# Learning a Dehydrogenase Surface One Mutant at a Time

The target is the catalytic domain of a D-isomer specific 2-hydroxyacid dehydrogenase from Thiohalomonas denitrificans.

Target sequence: MAMNVMVVDAGYLAGEADFPALEADRFGWSQYGETPVAEVPERCWRSHIVVTAATPLDAATLDALPKLKMVAVAGGECAHIDIEAAQSRGVAVCHVPETHPHKPADAERICHETVANINAFLRGEERNRVC

Starting antibody Fv, the first reference: VH: QVQLVQSGSEVKKPGASVKVSCKASGYSSTDAVFSWVRQAPGQGLEWMGWIIPESGYAKYGNNLQGRVTVTTDTSTATAYMEVRSLTSDDTAVYYCARWNVYDFDAILAVWGQGTLVTVSS VL: DVVMTQSPLSLPVTLGQPASISCRSSQSLVQFFGDAYLNWFQQRPGQSPRRLIYKASNRDSGVPDRFSGSGSGTTFTLKISRVEAEDVGIYYCMQDVTLPLTFGQGTKVEIK

The predicted pose of the binder on its target:
Amino acid sequence: MAMNVMVVDAGYLAGEADFPALEADRFGWSQYGETPVAEVPERCWRSHIVVTAATPLDAATLDALPKLKMVAVAGGECAHIDIEAAQSRGVAVCHVPETHPHKPADAERICHETVANINAFLRGEERNRVC
Amino acid sequence: QVQLVQSGSEVKKPGASVKVSCKASGYSSTDAVFSWVRQAPGQGLEWMGWIIPESGYAKYGNNLQGRVTVTTDTSTATAYMEVRSLTSDDTAVYYCARWNVYDFDAILAVWGQGTLVTVSS
Amino acid sequence: DVVMTQSPLSLPVTLGQPASISCRSSQSLVQFFGDAYLNWFQQRPGQSPRRLIYKASNRDSGVPDRFSGSGSGTTFTLKISRVEAEDVGIYYCMQDVTLPLTFGQGTKVEIK
Repeated sequence: MAMNVMVVDAGYLAGEADFPALEADRFGWSQYGETPVAEVPERCWRSHIVVTAATPLDAATLDALPKLKMVAVAGGECAHIDIEAAQSRGVAVCHVPETHPHKPADAERICHETVANINAFLRGEERNRVC
Repeated sequence: QVQLVQSGSEVKKPGASVKVSCKASGYSSTDAVFSWVRQAPGQGLEWMGWIIPESGYAKYGNNLQGRVTVTTDTSTATAYMEVRSLTSDDTAVYYCARWNVYDFDAILAVWGQGTLVTVSS
Repeated sequence: DVVMTQSPLSLPVTLGQPASISCRSSQSLVQFFGDAYLNWFQQRPGQSPRRLIYKASNRDSGVPDRFSGSGSGTTFTLKISRVEAEDVGIYYCMQDVTLPLTFGQGTKVEIK
């Protein structure tokens, strides 16, 4: 199953956003340095997985993303995600506990753990789930 | 072979509204996204917008200035497009097109036959 | 909005000869797997548009193999290897990388 992964705000990470390759042979990966919240629907309407460090995903935004299956938070804080809206729509949400995307010391761990969370999701496993 | 059937042509006066329907025949999915595209006489194609049927989210082209509303009735596999406050510049053939959200390669692959809307005084 | 620019806008052709239409986008159309999200449509006189090519180079089912698409990034080409009388019409490129979906101006193909 081919999956489209979109990073909407890679520039928010205080180091370089160096995400390792996913385990699957067939996945697509695209990044933006930043995405204003109003542009998320314009850029992500074909995305299955959205990675966000700080870009909000509210209920209206989730409604604009018909293929979305998972939100991978690139950091520990999830206040920018409407968890109840994601849960009610069957959208998984994962994060990287005890990390901060604006701390350079955390950047490598955030990138590696974000990919690990996505790999687990693709295997049907739960890892670092908020919902 | 046409799989989308649109409502018939209409003649309207300036200031009126028009509502065009587009029904998917045969095996239609509630996951279909309906797009609307118009073509003024002798002109090119203009994407007007689309609606995601499960959520009801609609996105419009930037030139429509809030005059267009798209809706869907998933129980009948029918999409609707309404243009309000018509002017002669809205004279066009209005097409619906659709794609299934599970088929990434199907964007605008299926088109209706078109509905001519003529706006004249 | 992504601007799509076609060239030429009018293309008189001789039956049995090749034809080529160019399309340029104001930004790269490449995403995800390295695919370019560029489509080609044909509109015969009096008919609805018909998609010929998606993702720059993939023919839709039922499209004759004399039609081929190529290109990536911002520059794309539709070729007809041997033009037939039924190929008369207007051809449009369209990007579907980001919303709104945007079309080129169209290229009118006529037999001379």

Every structure here is a computed model, and whether a mutation helps or hurts binding is likewise a computed prediction that no experiment has checked.

## 1. H:Y57T with L:F33S

Numbering runs sequentially along each chain, H: for heavy and L: for light. What happens when H:Tyr57 in CDR-H2 becomes threonine and L:Phe33 in CDR-L1 becomes serine?

Prediction: this mutant is far less likely to bind, by the model, so the reference stays. In the reference, H:Tyr57 packs on target Pro41, Asp63 and Ala64, while L:Phe33 covers target Ala2, Met3, Arg26, Phe27 and Gly28. Both replacements are much smaller, which probably leaves surface uncovered. The mutant has no trustworthy modelled placement, and the two effects cannot be separated.

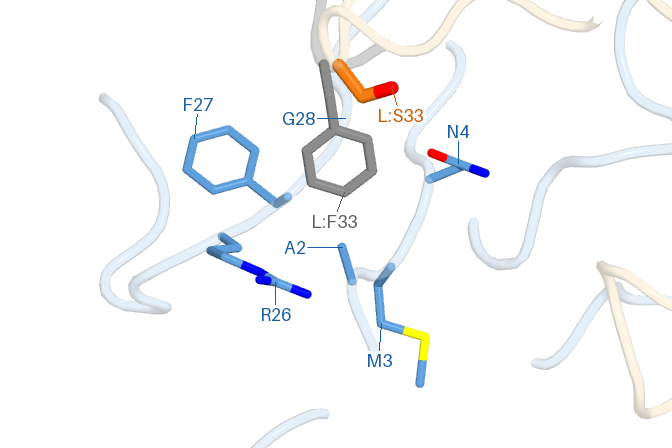
Close-up of L:F33S, with the old side chain gray, the new one orange and target residues Ala2, Met3, Asn4, Arg26, Phe27 and Gly28 blue. Here and below, any dashes link polar atoms that lie close in one sampled model; a bond that most other predictions lack is treated as absent in the text.

## 2. H:S55T with L:F32H

Can H:Ser55 in CDR-H2 take one extra methyl group while L:Phe32 in CDR-L1 becomes histidine?

Prediction: the pair is strongly harmful, and neither mutation is kept. H:Ser55 packs on target Asp63 and its side chain hydrogen-bonds to that residue's backbone. L:Phe32 packs on target Asn4, Val5, Met6, Gly28, Ser30 and Arg46, and its own backbone hydrogen-bonds with Trp29 and Ser30. Histidine is more polar than phenylalanine, so it may suit this packing less well. Again the model finds no dependable pose, so the replacement contacts remain unknown.

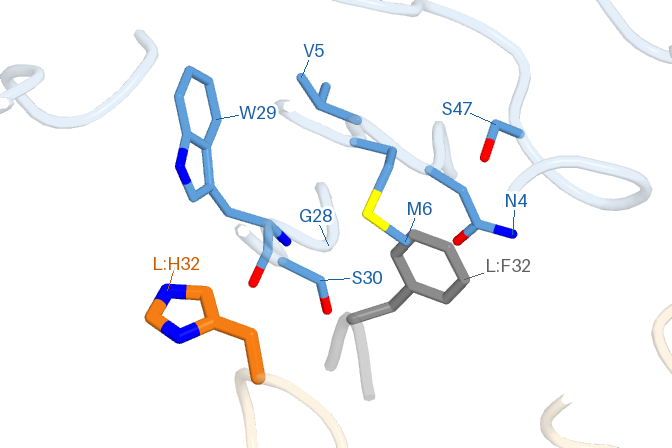
Close-up of L:F32H, with the mutant laid onto the earlier design's pose, near target Asn4, Val5, Met6, Gly28, Trp29, Ser30 and Ser47.

## 3. H:W99L with L:D96V

What if H:Trp99 in CDR-H3 shrinks to leucine and L:Asp96 in CDR-L3 loses its charge as valine?

Prediction: the mutant ranks worse, and the reference is unchanged. H:Trp99 packs on target Trp45 and Lys67; H:Leu99 only grazes Trp45. L:Val96 keeps the backbone hydrogen bond to target Arg46 but cannot keep the salt bridge, because it has no charge. New contacts with Trp45, a backbone hydrogen bond from L:Val97 and packing by L:Leu101, apparently do not compensate. The model does not say which mutation costs more.

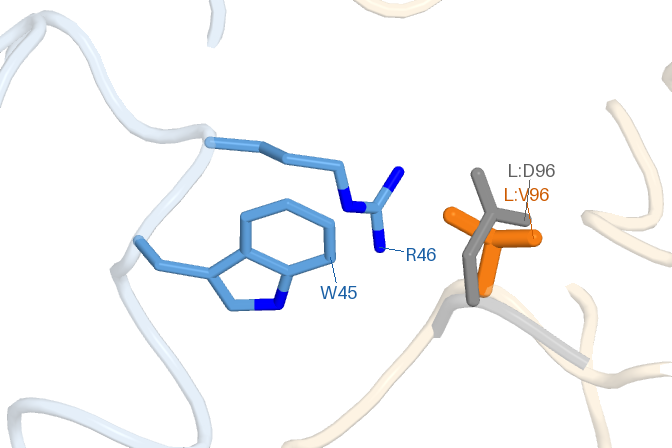
Close-up of L:D96V beside target Trp45 and Arg46.

## 4. H:S55T

What does H:S55T do by itself?

Prediction: it is harmless, ranking about level with the reference, and is not carried forward here. H:Thr55 still packs on target Asp63 and still hydrogen-bonds to its backbone through the side chain. Serine and threonine both carry a hydroxyl group, which likely explains the tie. The result also shifts suspicion for the second mutant's collapse toward L:F32H, alone or in combination.

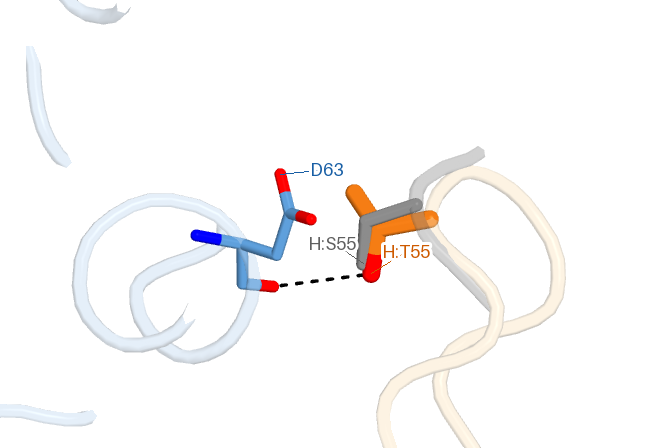
Close-up of H:S55T at target Asp63.

## 5. H:V101W

Does a large aromatic ring help at H:Val101 in CDR-H3?

Prediction: it makes next to no difference, and the reference keeps valine. H:Val101 packs on target Pro66 and its backbone hydrogen-bonds to Lys67. H:Trp101 packs on both residues but gives up that hydrogen bond, and H:Tyr57 loses its packing on Asp63. One reading is that the larger side chain's added packing is offset by these losses.

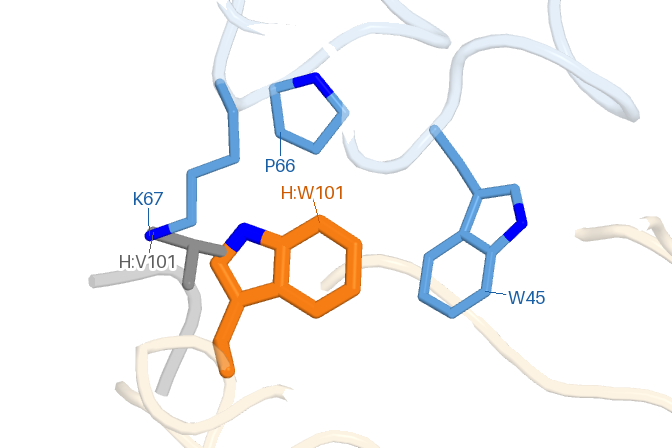
Close-up of H:V101W near target Trp45, Pro66 and Lys67.

## 6. L:F33D

L:Phe33 lies near target Arg26. Would a negatively charged aspartate do better there?

Prediction: no; L:F33D alone ranks far lower, and phenylalanine stays. The reference side chain packs across target Ala2, Met3, Arg26, Phe27 and Gly28. Aspartate is small and charged, so it probably cannot replace that packing, even with an arginine nearby. The model offers no reliable pose, and so no evidence that a salt bridge forms.

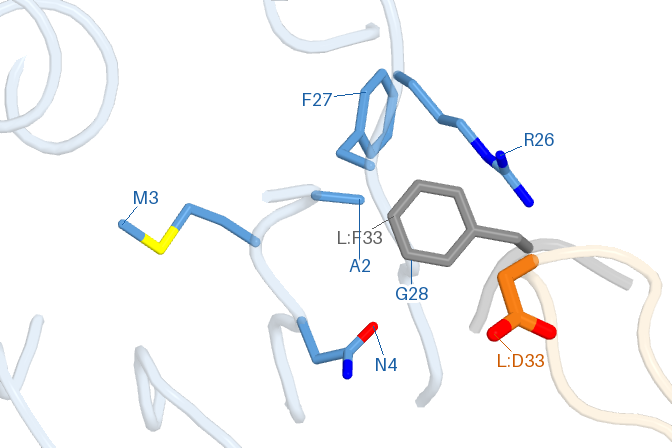
Close-up of L:F33D near target Ala2, Met3, Asn4, Arg26, Phe27 and Gly28.

## 7. H:Y57K with L:F33Q

Could longer polar side chains serve, with lysine at H:57 and glutamine at L:33?

Prediction: this mutant greatly underperforms the reference in silico, and both mutations are dropped. H:Tyr57 normally packs on target Pro41, Asp63 and Ala64, and L:Phe33 on the patch from Ala2 to Gly28. Neither replacement is aromatic, so lost packing is a plausible cause. No new contact can be trusted, including any between H:Lys57 and the acidic Asp63, and the damage cannot be divided between the two.

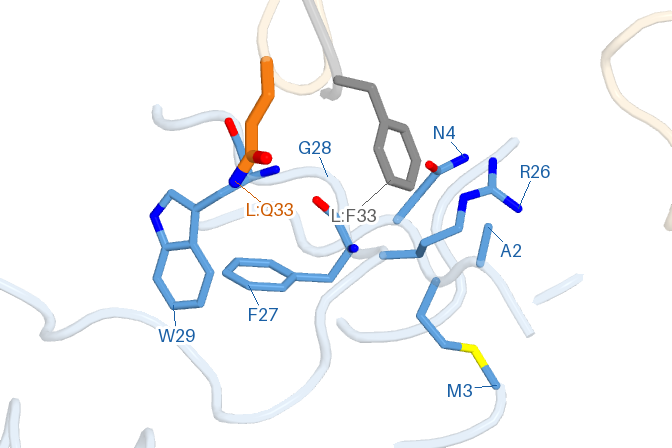
Close-up of L:F33Q, with the mutant laid onto the earlier design's pose, near target Ala2, Met3, Asn4, Arg26, Phe27, Gly28 and Trp29.

## 8. H:Y57F with L:L99I

What if H:Tyr57 loses only its hydroxyl group, while L:Leu99 in CDR-L3 becomes its isomer isoleucine?

Prediction: the mutant is less likely to bind, by the model, and the reference stands. H:Phe57 retains the packing on target Pro41, Asp63 and Ala64. L:Ile99 keeps its backbone hydrogen bonding with Glu42 and packs on that residue, but loses Trp45. The branched side chain may fill the space by Trp45 less well, even though L:Val97 gains a backbone hydrogen bond there. The hydroxyl group's share remains unresolved.

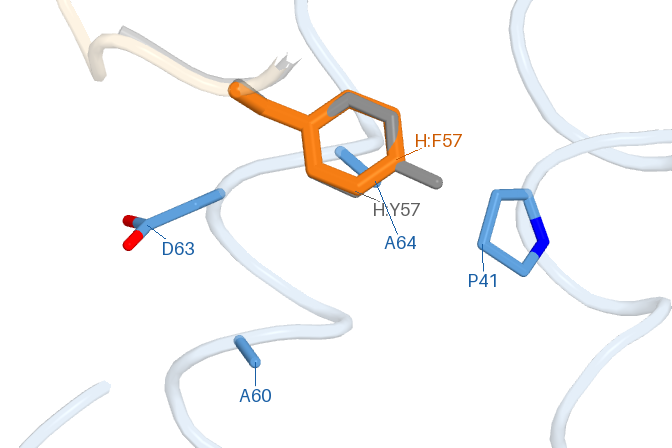
Close-up of H:Y57F near target Pro41, Ala60, Asp63 and Ala64.

## 9. L:Q31P with L:D96E

Is keeping the negative charge at L:96 enough if glutamate replaces aspartate and L:Gln31 in CDR-L1 becomes proline?

Prediction: the combination is severely harmful and is not adopted. L:Gln31 hydrogen-bonds to target Tyr32, while L:Asp96 forms a salt bridge with Arg46 and a backbone hydrogen bond to it. Proline's side chain cannot form a hydrogen bond, which may contribute. Glutamate keeps the charge but is longer. Without a credible pose, the model cannot show which change matters more.

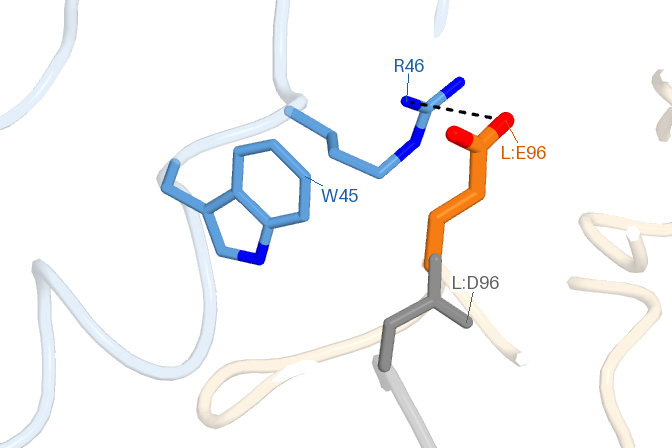
Close-up of L:D96E beside target Trp45 and Arg46.

## 10. H:S55I, H:N100F, H:D103W and L:F32W

How does the interface take four bulky hydrophobic replacements at once?

Prediction: it ranks far worse, and none of the four is retained. H:Ser55 and L:Phe32 begin with the Asp63 and strand contacts already described. In CDR-H3, H:Asn100 has no steady target contact and H:Asp103 only brushes Lys67. Isoleucine cannot make the side-chain hydrogen bond that serine makes to Asp63's backbone, one likely cost among several. The model reaches no firm pose, so blame cannot be assigned.

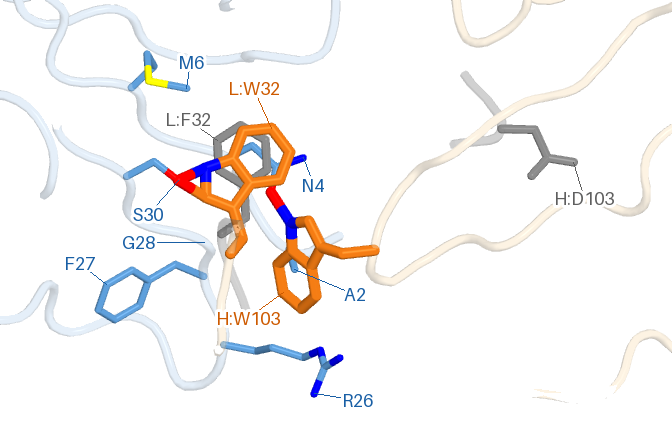
Close-up of L:F32W and H:D103W near target Ala2, Asn4, Met6, Arg26, Phe27, Gly28 and Ser30.

## 11. H:S55T with H:Y102K

What if the conservative H:S55T returns, now with H:Tyr102 in CDR-H3 changed to lysine?

Prediction: this mutant outperforms the reference in silico, and both mutations are carried forward. H:Thr55 preserves the packing and side-chain hydrogen bond at target Asp63. H:Tyr102 made only slight contact with Lys67, and H:Lys102 makes no steady contact at all, while H:Trp99 gains packing on Pro66. Since H:S55T alone was neutral, the gain seems to need H:Y102K, alone or together with threonine. The contacts do not explain why lysine helps.

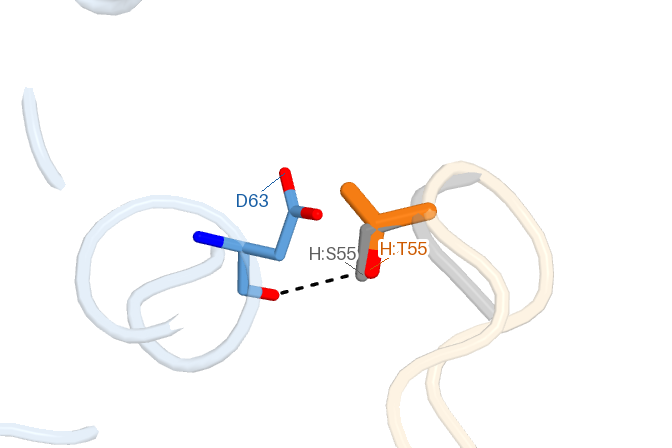
Close-up of H:S55T at target Asp63.

## 12. H:I52Y, H:K59R, H:F104S and L:L101W

Can four substitutions across CDR-H2, CDR-H3 and CDR-L3 improve the new reference?

Prediction: together they rank worse, so all four are set aside. H:Tyr52 keeps packing on target Pro66 but loses Ala64. H:Arg59 keeps the salt bridge with Glu42 that its positive charge allows, but not the packing. H:Phe104 packs on Asn4 and Arg46; H:Ser104 instead hydrogen-bonds to Lys67. L:Trp101 gains packing on Trp45 and L:Val97 a backbone hydrogen bond to it, while H:Trp99 loses Pro66 and L:Asp96 loses its packing on Trp45. The net loss of packing may matter, but no single mutation can be blamed.

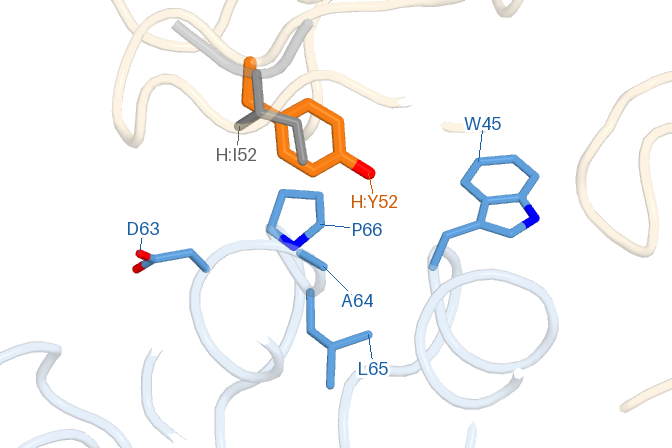
Close-up of H:I52Y near target Trp45, Asp63, Ala64, Leu65 and Pro66.

## 13. H:F104E

H:Phe104 packs on target Asn4 and Arg46. What does glutamate do in its place?

Prediction: it is helpful, and H:Glu104 joins the reference. This happens although the packing on Asn4 and Arg46 disappears, H:Trp99 loses Pro66, and the new side chain only skims Lys67. A negative charge near the positive Lys67 may be favorable, but the model shows no salt bridge, so this remains a tentative explanation.

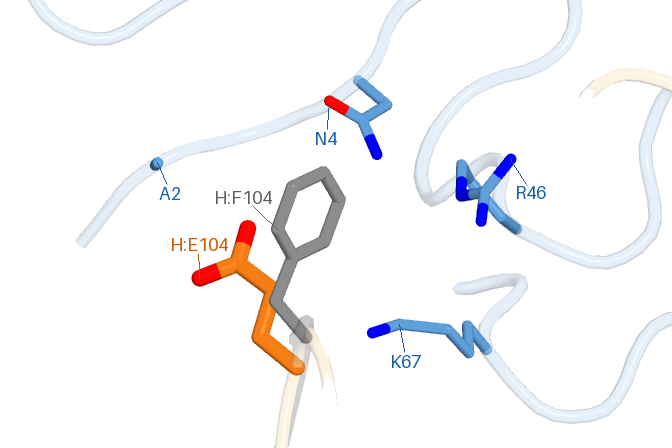
Close-up of H:F104E near target Ala2, Asn4, Arg46 and Lys67.

## 14. H:I52Y, H:E104W, L:Q31I and L:F32I

What follows when H:52 and H:104 become aromatic while L:31 and L:32 become isoleucine?

Prediction: the mutant ranks lower, and the reference remains. H:Tyr52 holds target Ala64 and Pro66, and H:Trp104 packs on Trp45, Arg46 and Lys67. The light chain pays: L:Ile31 trades its hydrogen bond to Tyr32 for packing on Asn4, and L:Ile32 packs only on Ala2, without the former backbone hydrogen bonds. L:Phe33 loses Ala2 and Arg26, and H:Trp99 loses Lys67. L:Asp35 gains a salt bridge with Arg26, and L:Val97 a backbone hydrogen bond to Trp45. Isoleucine's lack of an aromatic ring may weaken the L:32 site, though the four effects are entangled.

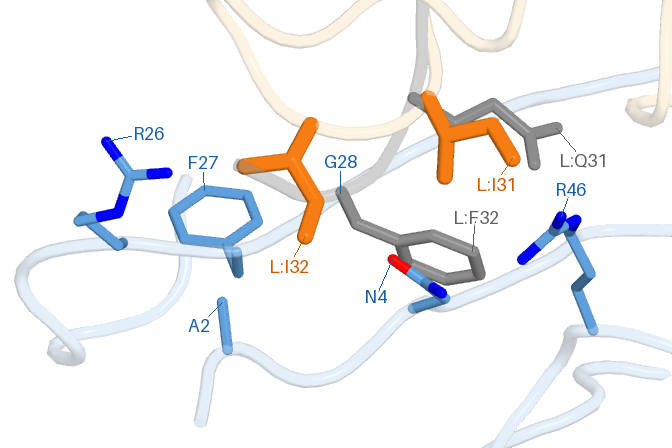
Close-up of L:F32I and L:Q31I, with the old binder laid onto the new pose, near target Ala2, Asn4, Arg26, Phe27, Gly28 and Arg46.

## 15. H:I52V, H:Y57F, H:E104L and L:F32Y

Would closer relatives work at H:52, H:57 and L:32, with leucine at H:104?

Prediction: the set is far less likely to bind, by the model, and is rejected. L:Tyr32 keeps every contact of L:Phe32 and adds a hydrogen bond to target Ser47. H:Phe57 also keeps its packing, and H:Leu104 packs on His48 and Lys67. Only H:Val52 visibly weakens, with faint contact at Asp63 and Pro66, perhaps because it is smaller. That hardly accounts for so large a drop, which the contacts leave unexplained.

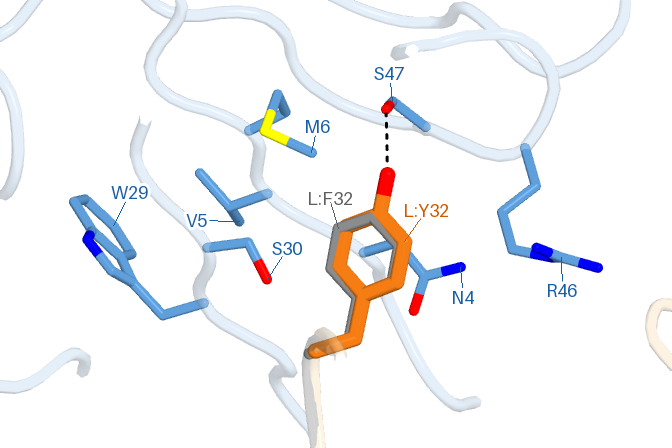
Close-up of L:F32Y near target Asn4, Val5, Met6, Trp29, Ser30, Arg46 and Ser47.

## 16. L:F33E

Aspartate has been tried at L:33. Does the longer glutamate behave differently by itself?

Prediction: it ranks far worse, and L:Phe33 stays. This time a pose can be read: L:Glu33 packs on target Trp29 and shares backbone hydrogen bonds with it, but the earlier packing from Ala2 to Gly28 is gone. L:Phe32 gains packing on Trp29, while L:Gln31 loses its hydrogen bond to Tyr32. The charged side chain forms no salt bridge with Arg26, so the lost packing probably goes unrepaid.

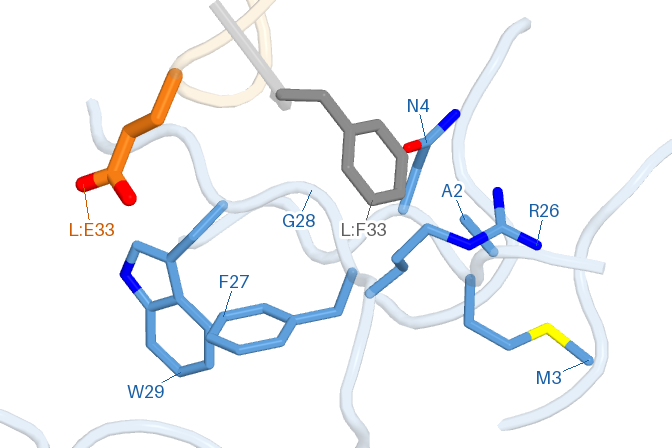
Close-up of L:F33E near target Ala2, Met3, Asn4, Arg26, Phe27, Gly28 and Trp29.

## 17. H:V33I, L:F33E, L:D35N and L:T98I

What if L:F33E comes with H:V33I in CDR-H1, L:D35N in CDR-L1 and L:T98I in CDR-L3?

Prediction: this mutant ranks better, and all four mutations enter the reference. L:Glu33 now packs on target Ala2 and Phe27 and forms a salt bridge with Arg26. H:Ile33 gains packing on Pro66. L:Ile98 gives up a side-chain hydrogen bond to Glu42's backbone but packs on that residue, and L:Val97 adds a backbone hydrogen bond to Trp45. H:Val101 loses Pro66, and L:Phe32 loses Val5. L:Asn35 has no steady contact, yet removing a negative charge near L:Glu33 may help that residue pair with Arg26. Glutamate failed alone, so its partners matter, but which ones is unresolved.

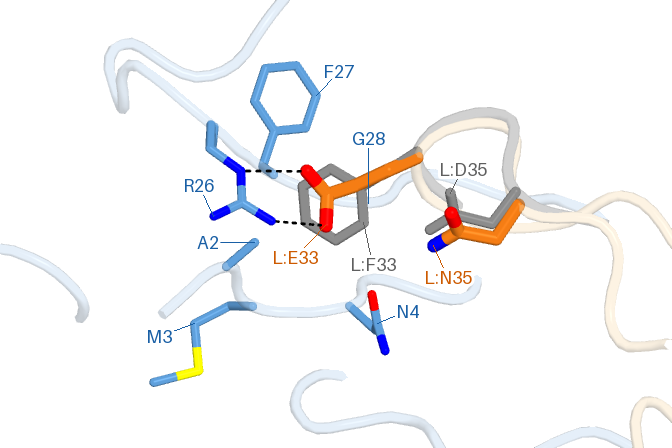
Close-up of L:F33E and L:D35N near target Ala2, Met3, Asn4, Arg26, Phe27 and Gly28.

## The best design

The last mutant is the best overall, and is predicted to be far better than the starting design. It carries H:V33I, H:S55T, H:Y102K, H:F104E, L:F33E, L:D35N and L:T98I.

Final sequence: VH: QVQLVQSGSEVKKPGASVKVSCKASGYSSTDAIFSWVRQAPGQGLEWMGWIIPETGYAKYGNNLQGRVTVTTDTSTATAYMEVRSLTSDDTAVYYCARWNVKDEDAILAVWGQGTLVTVSS VL: DVVMTQSPLSLPVTLGQPASISCRSSQSLVQFEGNAYLNWFQQRPGQSPRRLIYKASNRDSGVPDRFSGSGSGTTFTLKISRVEAEDVGIYYCMQDVILPLTFGQGTKVEIK

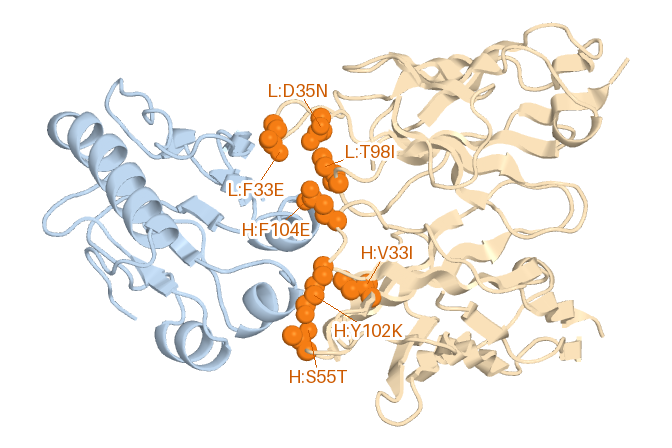
The whole final complex, with the target pale blue, the binder pale orange and the side chains that differ from the start shown as orange spheres.

## What this target wants from a binder

The predictions favor an aromatic anchor at L:32, where phenylalanine reaches the target's strands and its backbone bonds to Trp29 and Ser30. Every mutant that changes it ranks lower, though always alongside other mutations. Tyrosine keeps the contacts, so its own effect is open.

L:33 depends on its surroundings. Phenylalanine works in the earlier references, and aspartate or glutamate alone is predicted to be strongly harmful. Glutamate is favored only within the last combination, where it pairs with Arg26.

Around Trp45 and Arg46, the predictions favor keeping H:Trp99, L:Leu99 and the acidic L:Asp96. Their replacements all rank lower, but only in pairs. On the heavy chain, H:Ile52 and H:Tyr57 cover Ala64 and its neighbors, and H:Lys59 answers the acidic Glu42; changes there appear only in losing combinations, so these are cautious preferences. At H:55, a small hydroxyl side chain suits Asp63, with serine and threonine about equal.

Near Lys67, glutamate at H:104 is the clearest single gain, while lysine at H:102 helps without a visible reason. The predictions advise against giving up L:32's aromatic ring, placing a lone acid at L:33, or assuming that more contacts mean a better binder: H:V101W gains packing without ranking higher, and H:F104E loses packing yet ranks better.